User: Which surface does this antibody Fv cover on its target, a small soluble extracytoplasmic protein from Paracoccaceae?

Target: MAVLRRLAPIAFAIATTAAASAAFAQEGADGVQIELNRADQRDDACQLVFVARNDGAAGLDQLALEMVLFDRDGGVAKLTLLDFQALPAGRTRVRSFDMQGLDCASLGRVLVNATATCEPQDAPGCTDMTLESRLDEIEVLQ

Starting Fv: VH: EVQLQQSGAELVKPGASVKISCKASGYNFLISDMNWVKQSRGKSLEWIGYIDPFSGKTNYNQRFKGKATLTVDKSSSTAYIQLNSLTSEDSAVYYCARDNYSGPSSLAYWGQGTSVTVSS VL: DIVMTQTTSSLSASLGDRVTISCRASQDISGYLNWYQQKPDGTVKLLLYYANNLQSGVPSRFSGSGSGTDYSLTISNLEPEDIATYYCQQSSKTPDTFGGGTKLEIK

Structure prediction before any mutation:
């Protein structure tokens, strides 16, 4: 019976992940936090699932981000808009986006190219916005 | 406001080709797929395919492979469909329709339609 | 291909009525069901997307419901401008396919 305790290698990998997570978690005290949570292949589209949390006291009536998607070779594969809609103060919303013509396995990075709409413009979440990825295989850039 | 303005009606002979334009305005042409839809007289709508204006990548309904070719001109924000080897079965109204952005796929905005009549 | 069936091809109703139009898919489409209105002049508009989401600028008297293979469009308080043909469309699996349409007439 070969039962081995392998806490050290797994703990080390978790520790490096925890360090990265801690660096991203500190920016959410008064702004908007957006996490790429899942990428699911659906027919000819890659569905990206984002979790958006508004930690601010002021809600957003509208948030839309222009995004550039890169393949794993660094080539620009798609330009699109992510419409997060309203993000009420203190609330979390899950938004899913279908990237037609993309294979999830070919996707390497997602860049926030511009804020297309953020209303009201004076809300803290319009300027204090952090995006991150939970997925090892897909990076999110700002 | 989003507008899709299509070229005018076409009367063509069997065996000819026709190219229909769809000029987009009121949004960034490159960030949303452009679809084409056929409607024969008295019949339902048929999806022809889409083109991603940024990459030029296309996806065709198999029924229209070889019949239809989708292209774009980025500099004029115009999408095109070319229909080849026309027969009376190709007589229809052709619509361009812009996809919703990256939300669940739907045809959010439509052109006014272009009538193609193939007369023998 | 996924076949979309609108059993009722023509429907007649009075102003102020509540009208329901049915649409059935040949397989589960997981809510990827859109509704379009085509006016007599050929103008086409998206009414509802992903089964029950109202498109911007569409009156709230339009609503959608359903899941799996069975979907419906409801128009409450029918108005004269609702004279049109209504099409369902699935966008779950390529090729996208439309129902045969339901023509709505007002008595």
């Amino acid at each position: 019976m070969a039962v081995l305790r392998r806490l050290a290698p797994i703990a080390f990998a978790i520790a490096t992940t925890a360090a990265a997570s801690a660096a991203f978690a500190q920016e959410g005290a008064d702004g908007v936090q957006i996490e790429l949570n899942r990428a699911d292949q659906r027919d000819d589209a890659c569905q990206l699932v984002f979790v958006a949390r508004n930690d601010g006291a002021a809600g957003l009536d509208q948030l839309a981000l222009e995004m550039v998607l890169f393949d794993r070779d660094g080539g620009v594969a798609k330009l699109t808009l992510l419409d997060f809609q309203a993000l009420p103060a203190g609330r979390t919303r899950v938004r899913s986006f279908d990237m037609q013509g993309l294979d999830c396995a070919s996707l390497g990075r997602v860049l926030v190219n511009a804020t297309a709409t953020c209303e009201p413009q004076d809300a803290p979440g319009c300027t204090d916005m952090t995006l991150e990825s939970r997925l090892d295989e897909i990076e999110v850039l700002q | 406001e989003v507008q899709l303005q299509q070229s005018g009606a076409e009367l063509v002979k069997p065996g000819a080709s026709v190219k229909i334009s769809c000029k987009a305005s009121g949004y960034n042409f490159l960030i949303s797929d452009m679809n084409w839809v056929k409607q024969s007289r008295g019949k339902s709508l048929e999806w022809i395919g889409y083109i991603d204006p940024f990459s030029g990548k296309t996806n065709y309904n198999q029924r229209f492979k070889g019949k239809a070719t989708l292209t774009v001109d980025k500099s004029s924000s115009t999408a095109y469909i070319q229909l080849n080897s026309l027969t009376s079965e190709d007589s229809a109204v052709y619509y361009c329709a812009r996809d919703n952005y990256s939300g669940p796929s739907s045809l959010a905005y439509w052109g006014q339609g272009t009538s193609v009549t193939v007369s023998s | 291909d996924i076949v979309m069936t609108q059993t009722t091809s023509s429907l007649s109703a009075s102003l102020g009525d509540r009208v329901t139009i049915s649409c059935r898919a040949s397989q589960d489409i997981s809510g990827y069901l859109n509704w379009y209105q085509q006016k007599p002049d050929g103008t086409v508009k998206l009414l509802l997307y992903y089964a029950n989401n109202l498109q911007s600028g569409v009156p709230s008297r339009f609503s959608g419901s359903g899941s799996g293979t069975d979907y419906s469009l409801t128009i409450s308080n029918l108005e004269p401008e609702d004279i049109a043909t209504y099409y369902c469309q699935q966008s779950s699996k390529t090729p996208d396919t439309f129902g045969g349409g339901t023509k709505l007439e007002i008595k």

Advisor: It covers a face of strands and neighbouring loops, where the target's hydrophobic Leu79 and Leu81 lie among charged residues such as Arg42, Asp44, Lys78 and Asp98. All structures and binding outcomes here come from computation, not measurement. Numbering is sequential along each chain. Binder residues are marked heavy or light, and unmarked residues are the target's.

User: What does heavy L30I+Y101L do in the first round?

Advisor: It is expected to enhance affinity and becomes the parent sequence. In CDR-H1, heavy Ile30 rests against Leu79, which the leucine only grazes. In CDR-H3, heavy Leu101 keeps the tyrosine's contact with Leu81 and adds a backbone hydrogen bond to Asp83, while heavy Ser102 trades its bonds to Leu81 and Asp98 for one to Asp83. Either mutation could be responsible.

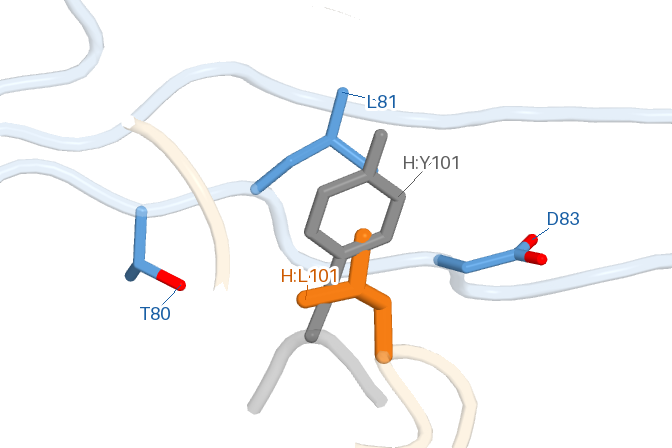
Heavy Y101L is shown with the old side chain gray, the new one orange, and target Thr80, Leu81 and Asp83 blue. Throughout, dashed lines are the polar contacts of just the one model drawn; the discussion ignores those that don't recur across predictions.

User: And heavy I31F+L101N?

Advisor: This pair is also expected to enhance affinity, and it is carried forward. Heavy Phe31 spreads over Glu66, Leu79 and Thr80, where isoleucine covers Thr80 and Leu81. Heavy Asn101 keeps the leucine's contacts and adds a hydrogen bond to the Leu81 backbone. The strand may suit both a broad ring and a small amide.

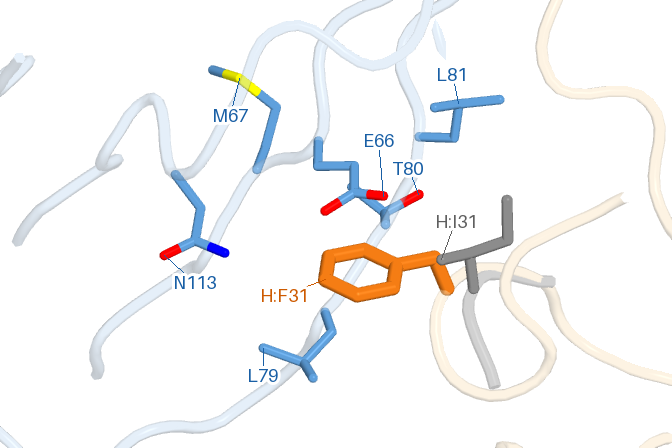
Heavy I31F is shown with target Glu66, Leu79, Thr80 and Leu81.

User: What about heavy K57R+N101L+S102I + light S92D?

Advisor: Predicted affinity is about the same, so the parent sequence stays. Light Asp92 gains a salt bridge to Arg42, but the heavy mutations give up hydrogen bonds to Gly101, Leu81, Asp83 and Gln85. The gains and losses may cancel.

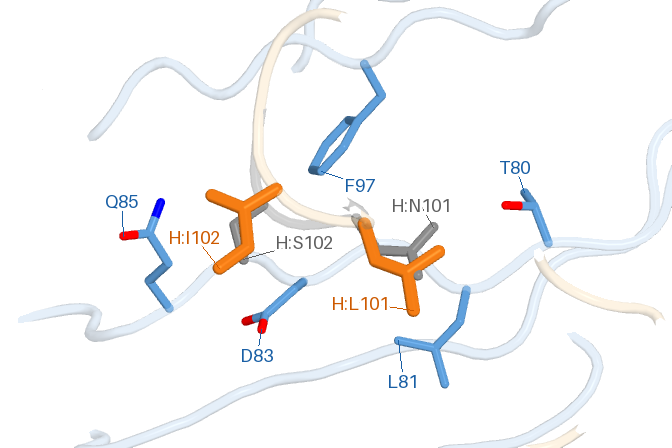
Heavy N101L+S102I is shown with target Leu81, Asp83 and Gln85.

User: How does heavy F31Y+Y50K+P104I + light S91T fare?

Advisor: It is expected to leave affinity essentially unchanged and is not kept. Heavy Tyr31 adds a hydrogen bond to Glu66, and heavy Lys50 replaces a hydrogen bond to Asp44 with a salt bridge. Heavy Ile104 meets Ser96 and Asp98 more fully, and the light Thr91 backbone bonds to Arg42. Against that, Gln100 loses its bonds to heavy Asp33 and heavy Asp99.

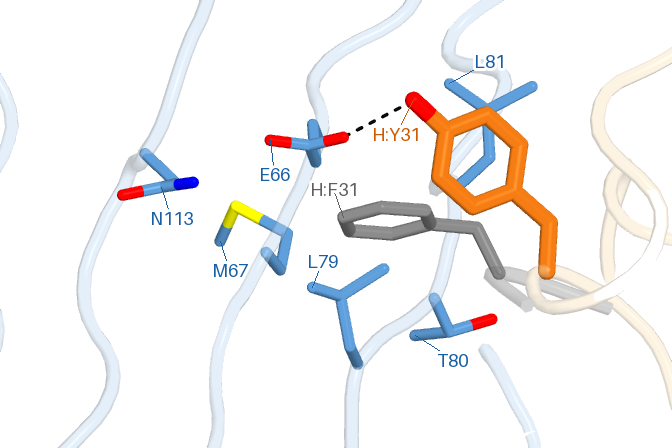
Heavy F31Y is shown with target Glu66, Leu79 and Thr80.

User: And heavy F31I+P104G?

Advisor: This is expected to reduce affinity sharply. Heavy Ile31 still covers the ring's patch but loses the backbone bond to Leu81, and CDR-H3 loses hydrogen bonds to Asp83. Neither proline nor glycine at heavy 104 makes much contact, so the proline may matter by stiffening the loop.

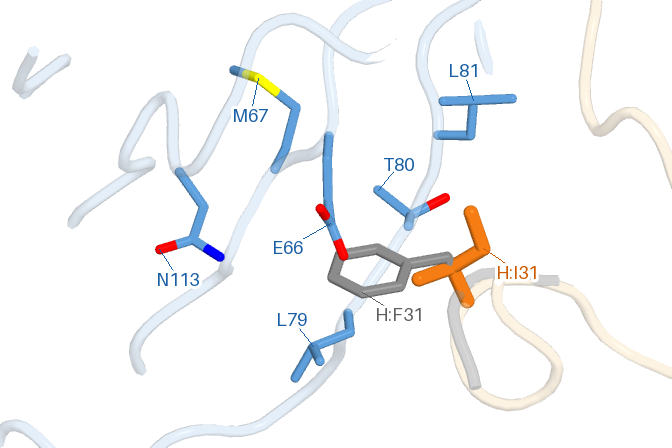
Heavy F31I is shown with target Glu66, Leu79, Thr80 and Leu81.

User: What happens with heavy Y50F+P104G+S105V + light Y49N?

Advisor: A large reduction in affinity is expected. Lacking the hydroxyl, heavy Phe50 makes no hydrogen bonds to Asp44 or Gly101. Heavy Val105 loses the serine's hold on Asp98, heavy Gly104 has no lasting contact, and light Asn49, in the framework, drops the bond to Gln85. Lost polar pairing is a plausible cause.

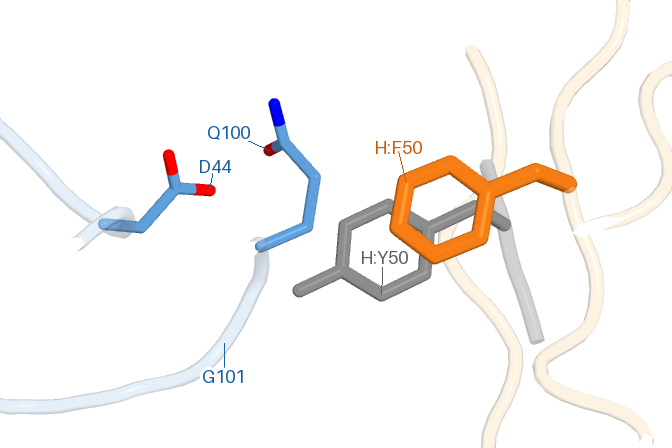
Heavy Y50F is shown with target Asp44, Gln100 and Gly101.

User: And heavy N28Y+D33S+N101G + light Y32F?

Advisor: These mutations are expected to reduce affinity greatly. They replace side chains that bond to Glu66, Lys78, Gln100, Leu81, Arg42 and Gln47 in the parent sequence. The modelled complex is too uncertain to show what the new residues do.

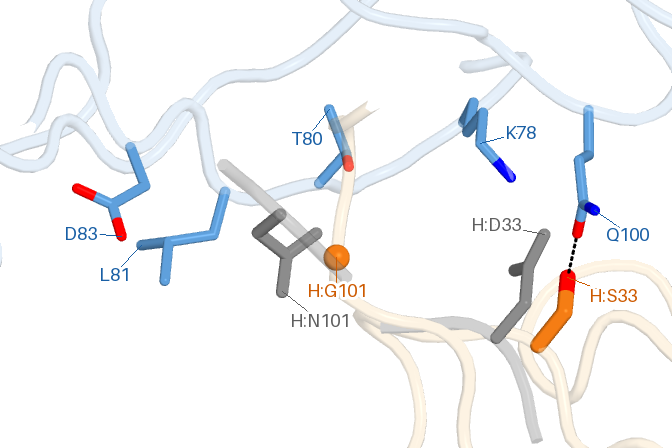
Heavy N101G+D33S is shown with target Lys78, Leu81, Asp83 and Gln100.

User: What about heavy N101S + light Y32K?

Advisor: Expected affinity falls steeply. Light Lys32 loses the tyrosine's contacts with Arg42 and Gln47, perhaps because the arginine repels it. Heavy Ser101 still bonds to the target backbone, but the binder shifts, and the salt bridge from heavy Asp33 to Lys78 breaks.

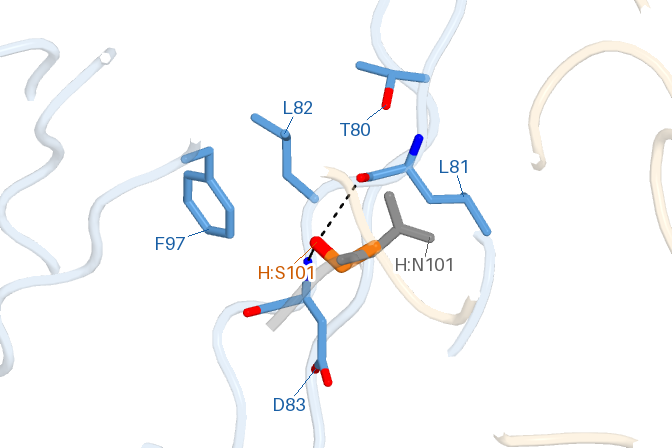
Heavy N101S is shown with target Leu81, Leu82 and Asp83.

User: How about heavy F31K+S102T?

Advisor: That pair is expected to reduce affinity substantially, even though heavy Lys31 forms a salt bridge with Glu66. Its backbone bond moves from Leu81 to Thr80, and heavy Thr102 touches Asp83 and Gln85 without the serine's hydrogen bonds. A flexible charged chain may be a poor substitute for the ring.

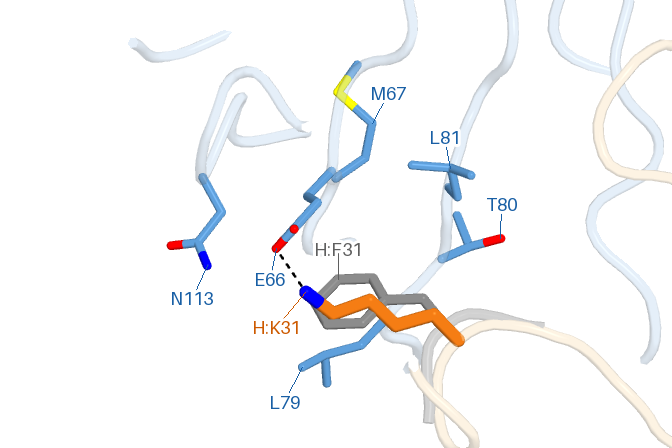
Heavy F31K is shown with target Glu66, Leu79 and Thr80.

User: And heavy Y50Q+N101I?

Advisor: The prediction is much reduced affinity. Heavy Gln50 only brushes Gln100 and loses the bonds to Asp44 and Gly101. Heavy Ile101 stays against Leu81, but its hydrocarbon side chain cannot bond to the backbone as asparagine does.

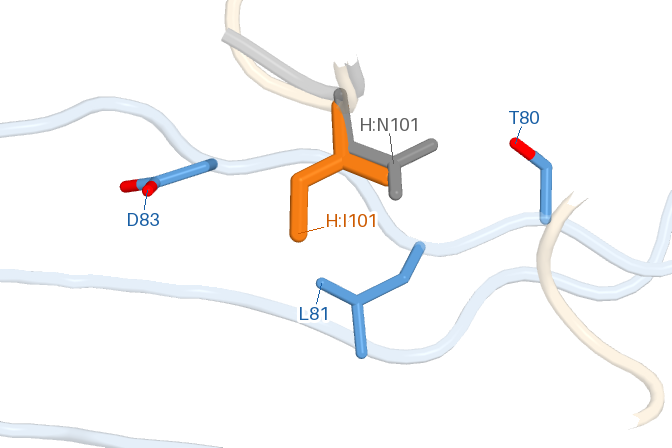
Heavy N101I is shown with target Thr80, Leu81 and Asp83.

User: What does heavy D99T+S102I+S105I + light T94Y do?

Advisor: It is expected to enhance affinity and becomes the parent sequence. In CDR-L3, light Tyr94 reaches beyond the threonine's partner, Asp43, to hydrogen-bond with Asp44 and Gln100. Heavy Thr99 keeps the bond to Gln100 while removing a negative charge, which may suit this acidic surface. Heavy Ile102 lies against Asp83 and Gln85, and heavy Ile105 against Asp98 and Gln100, both without the serines' side-chain bonds. No single mutation can take the credit.

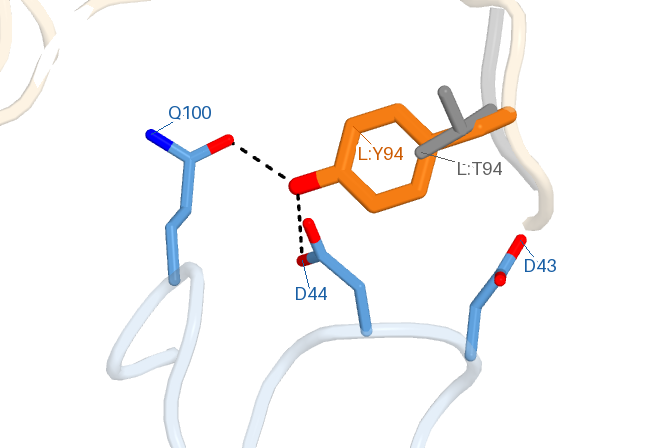
Light T94Y is shown with target Asp43, Asp44 and Gln100.

User: And heavy I102L + light Y32N?

Advisor: Against the new parent sequence, this is expected to reduce affinity markedly. Light Asn32 still bonds to Arg42 but loses the ring's packing there and the bond to Gln47. Heavy Leu102 exchanges contact with Asp83 for Phe97, so side-chain shape may matter too.

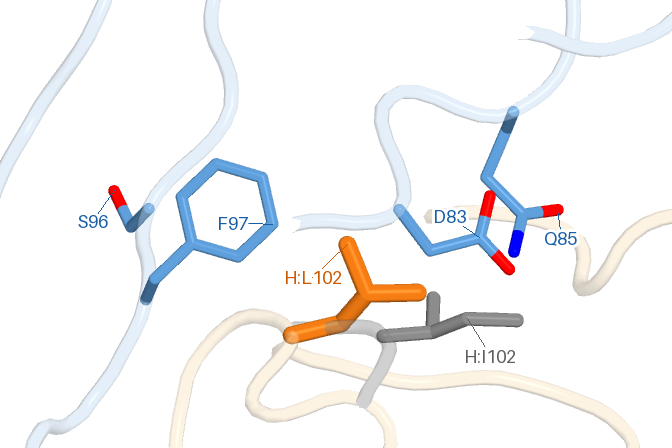
Heavy I102L is shown with target Asp83, Gln85 and Phe97.

User: What about heavy F31W+F54E?

Advisor: A steep reduction in affinity is expected. Heavy Trp31 extends to Met67, Val68 and Asn113, but in CDR-H2, heavy Glu54 touches only Leu79, whereas phenylalanine spans Val76 through Leu79. A carboxylate probably suits that largely nonpolar stretch poorly.

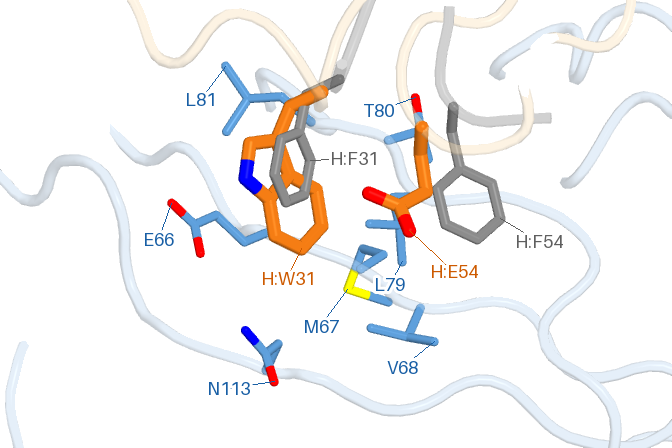
Heavy F31W+F54E is shown with target Glu66, Met67, Val68, Leu79 and Asn113.

User: And heavy F54L + light Y94D?

Advisor: This round is expected to reduce affinity. Heavy Leu54 no longer reaches Val76 or Ala77. Light Asp94 loses the tyrosine's bonds to Asp44 and Gln100 and sets a negative charge beside Asp43 and Asp44, where repulsion is likely.

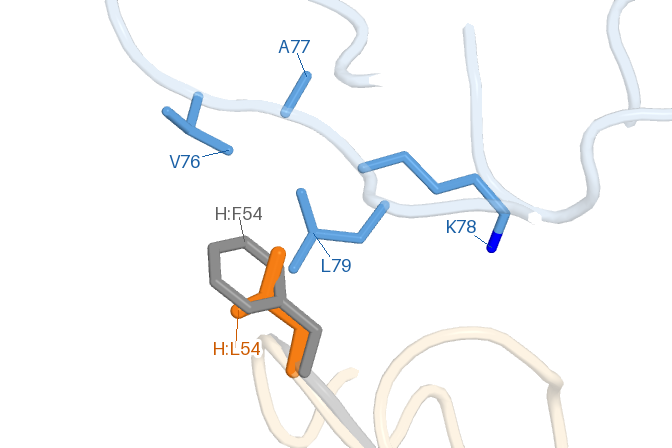
Heavy F54L is shown with target Val76, Ala77, Lys78 and Leu79.

User: How does heavy F31I+N101Q compare?

Advisor: Reduced affinity is expected. Heavy Ile31 gives up Glu66 while gaining Leu81 and a backbone bond to Thr80. Heavy Gln101 keeps the asparagine's contacts and adds a bond to the Leu81 backbone, so contacts alone do not clearly explain the result.

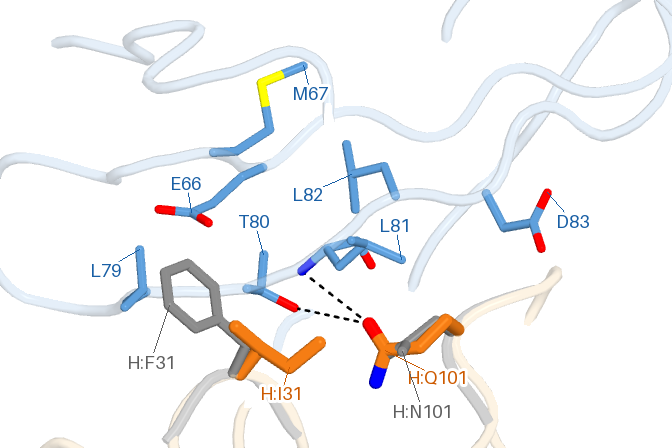
Heavy F31I+N101Q is shown with target Glu66, Thr80, Leu81 and Asp83.

User: What happens with heavy D33T+P104S?

Advisor: The pair is expected to reduce affinity greatly. Heavy Thr33 keeps the bond to Gln100 but loses the salt bridge to Lys78. Heavy Ser104 makes no lasting contact, and CDR-H3 loses backbone bonds from heavy Asn101 to Asp83 and from heavy Ile105 to Asp98, again suggesting that a small, flexible residue at heavy 104 lets the loop change shape.

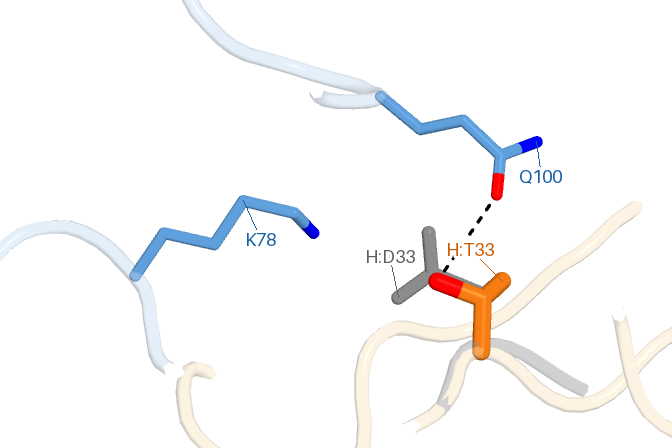
Heavy D33T is shown with target Lys78 and Gln100.

User: And heavy I102S + light S92G?

Advisor: Affinity is expected to hold roughly steady, and the parent sequence stays. Heavy Ser102 regains hydrogen bonds to Asp83 and Gln85, while light Gly92 and light Ser91 lose their backbone bonds to Arg42, possibly an even trade.

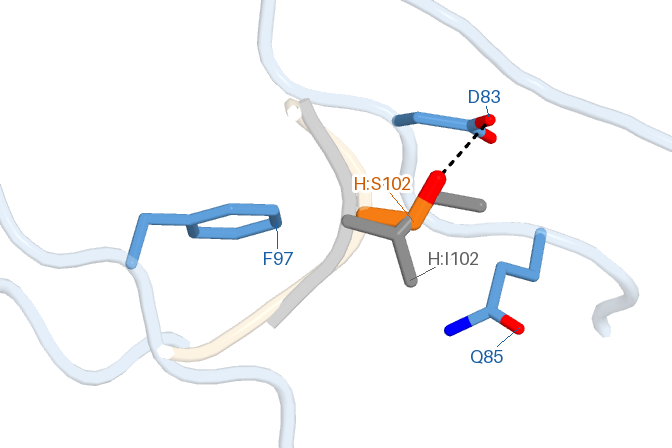
Heavy I102S is shown with target Asp83, Gln85 and Phe97.

User: Which design is best overall?

Advisor: The best design carries heavy L30I+I31F+D99T+Y101N+S102I+S105I + light T94Y, which together are expected to enhance affinity greatly over the start.

Final Fv: VH: EVQLQQSGAELVKPGASVKISCKASGYNFIFSDMNWVKQSRGKSLEWIGYIDPFSGKTNYNQRFKGKATLTVDKSSSTAYIQLNSLTSEDSAVYYCARTNNIGPISLAYWGQGTSVTVSS VL: DIVMTQTTSSLSASLGDRVTISCRASQDISGYLNWYQQKPDGTVKLLLYYANNLQSGVPSRFSGSGSGTDYSLTISNLEPEDIATYYCQQSSKYPDTFGGGTKLEIK

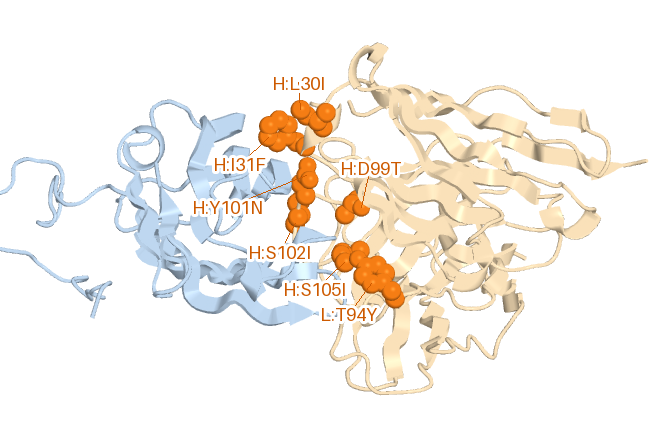
The final complex is shown with the target pale blue, the binder pale orange, and side chains that differ from the start as orange spheres.

User: What does this target want from a binder?

Advisor: The mutations come in groups, so each preference is an inference. The predictions favor aromatic rings at heavy 31 and heavy 54 around Leu79, and tyrosines at light 32 by Arg42 and light 94 by Asp43 and Asp44. They favor heavy Asp33 paired with Lys78, and a partner for Asp44 at heavy 50, either tyrosine or possibly lysine. In CDR-H3 they favor heavy Asn101 along Leu81 and Asp83, isoleucine or serine at heavy 102, and heavy Thr99 and heavy Ile105 near Gln100. They disfavor glycine or serine at heavy 104, acids at heavy 54 or light 94, and lysine in place of the rings at heavy 31 or light 32.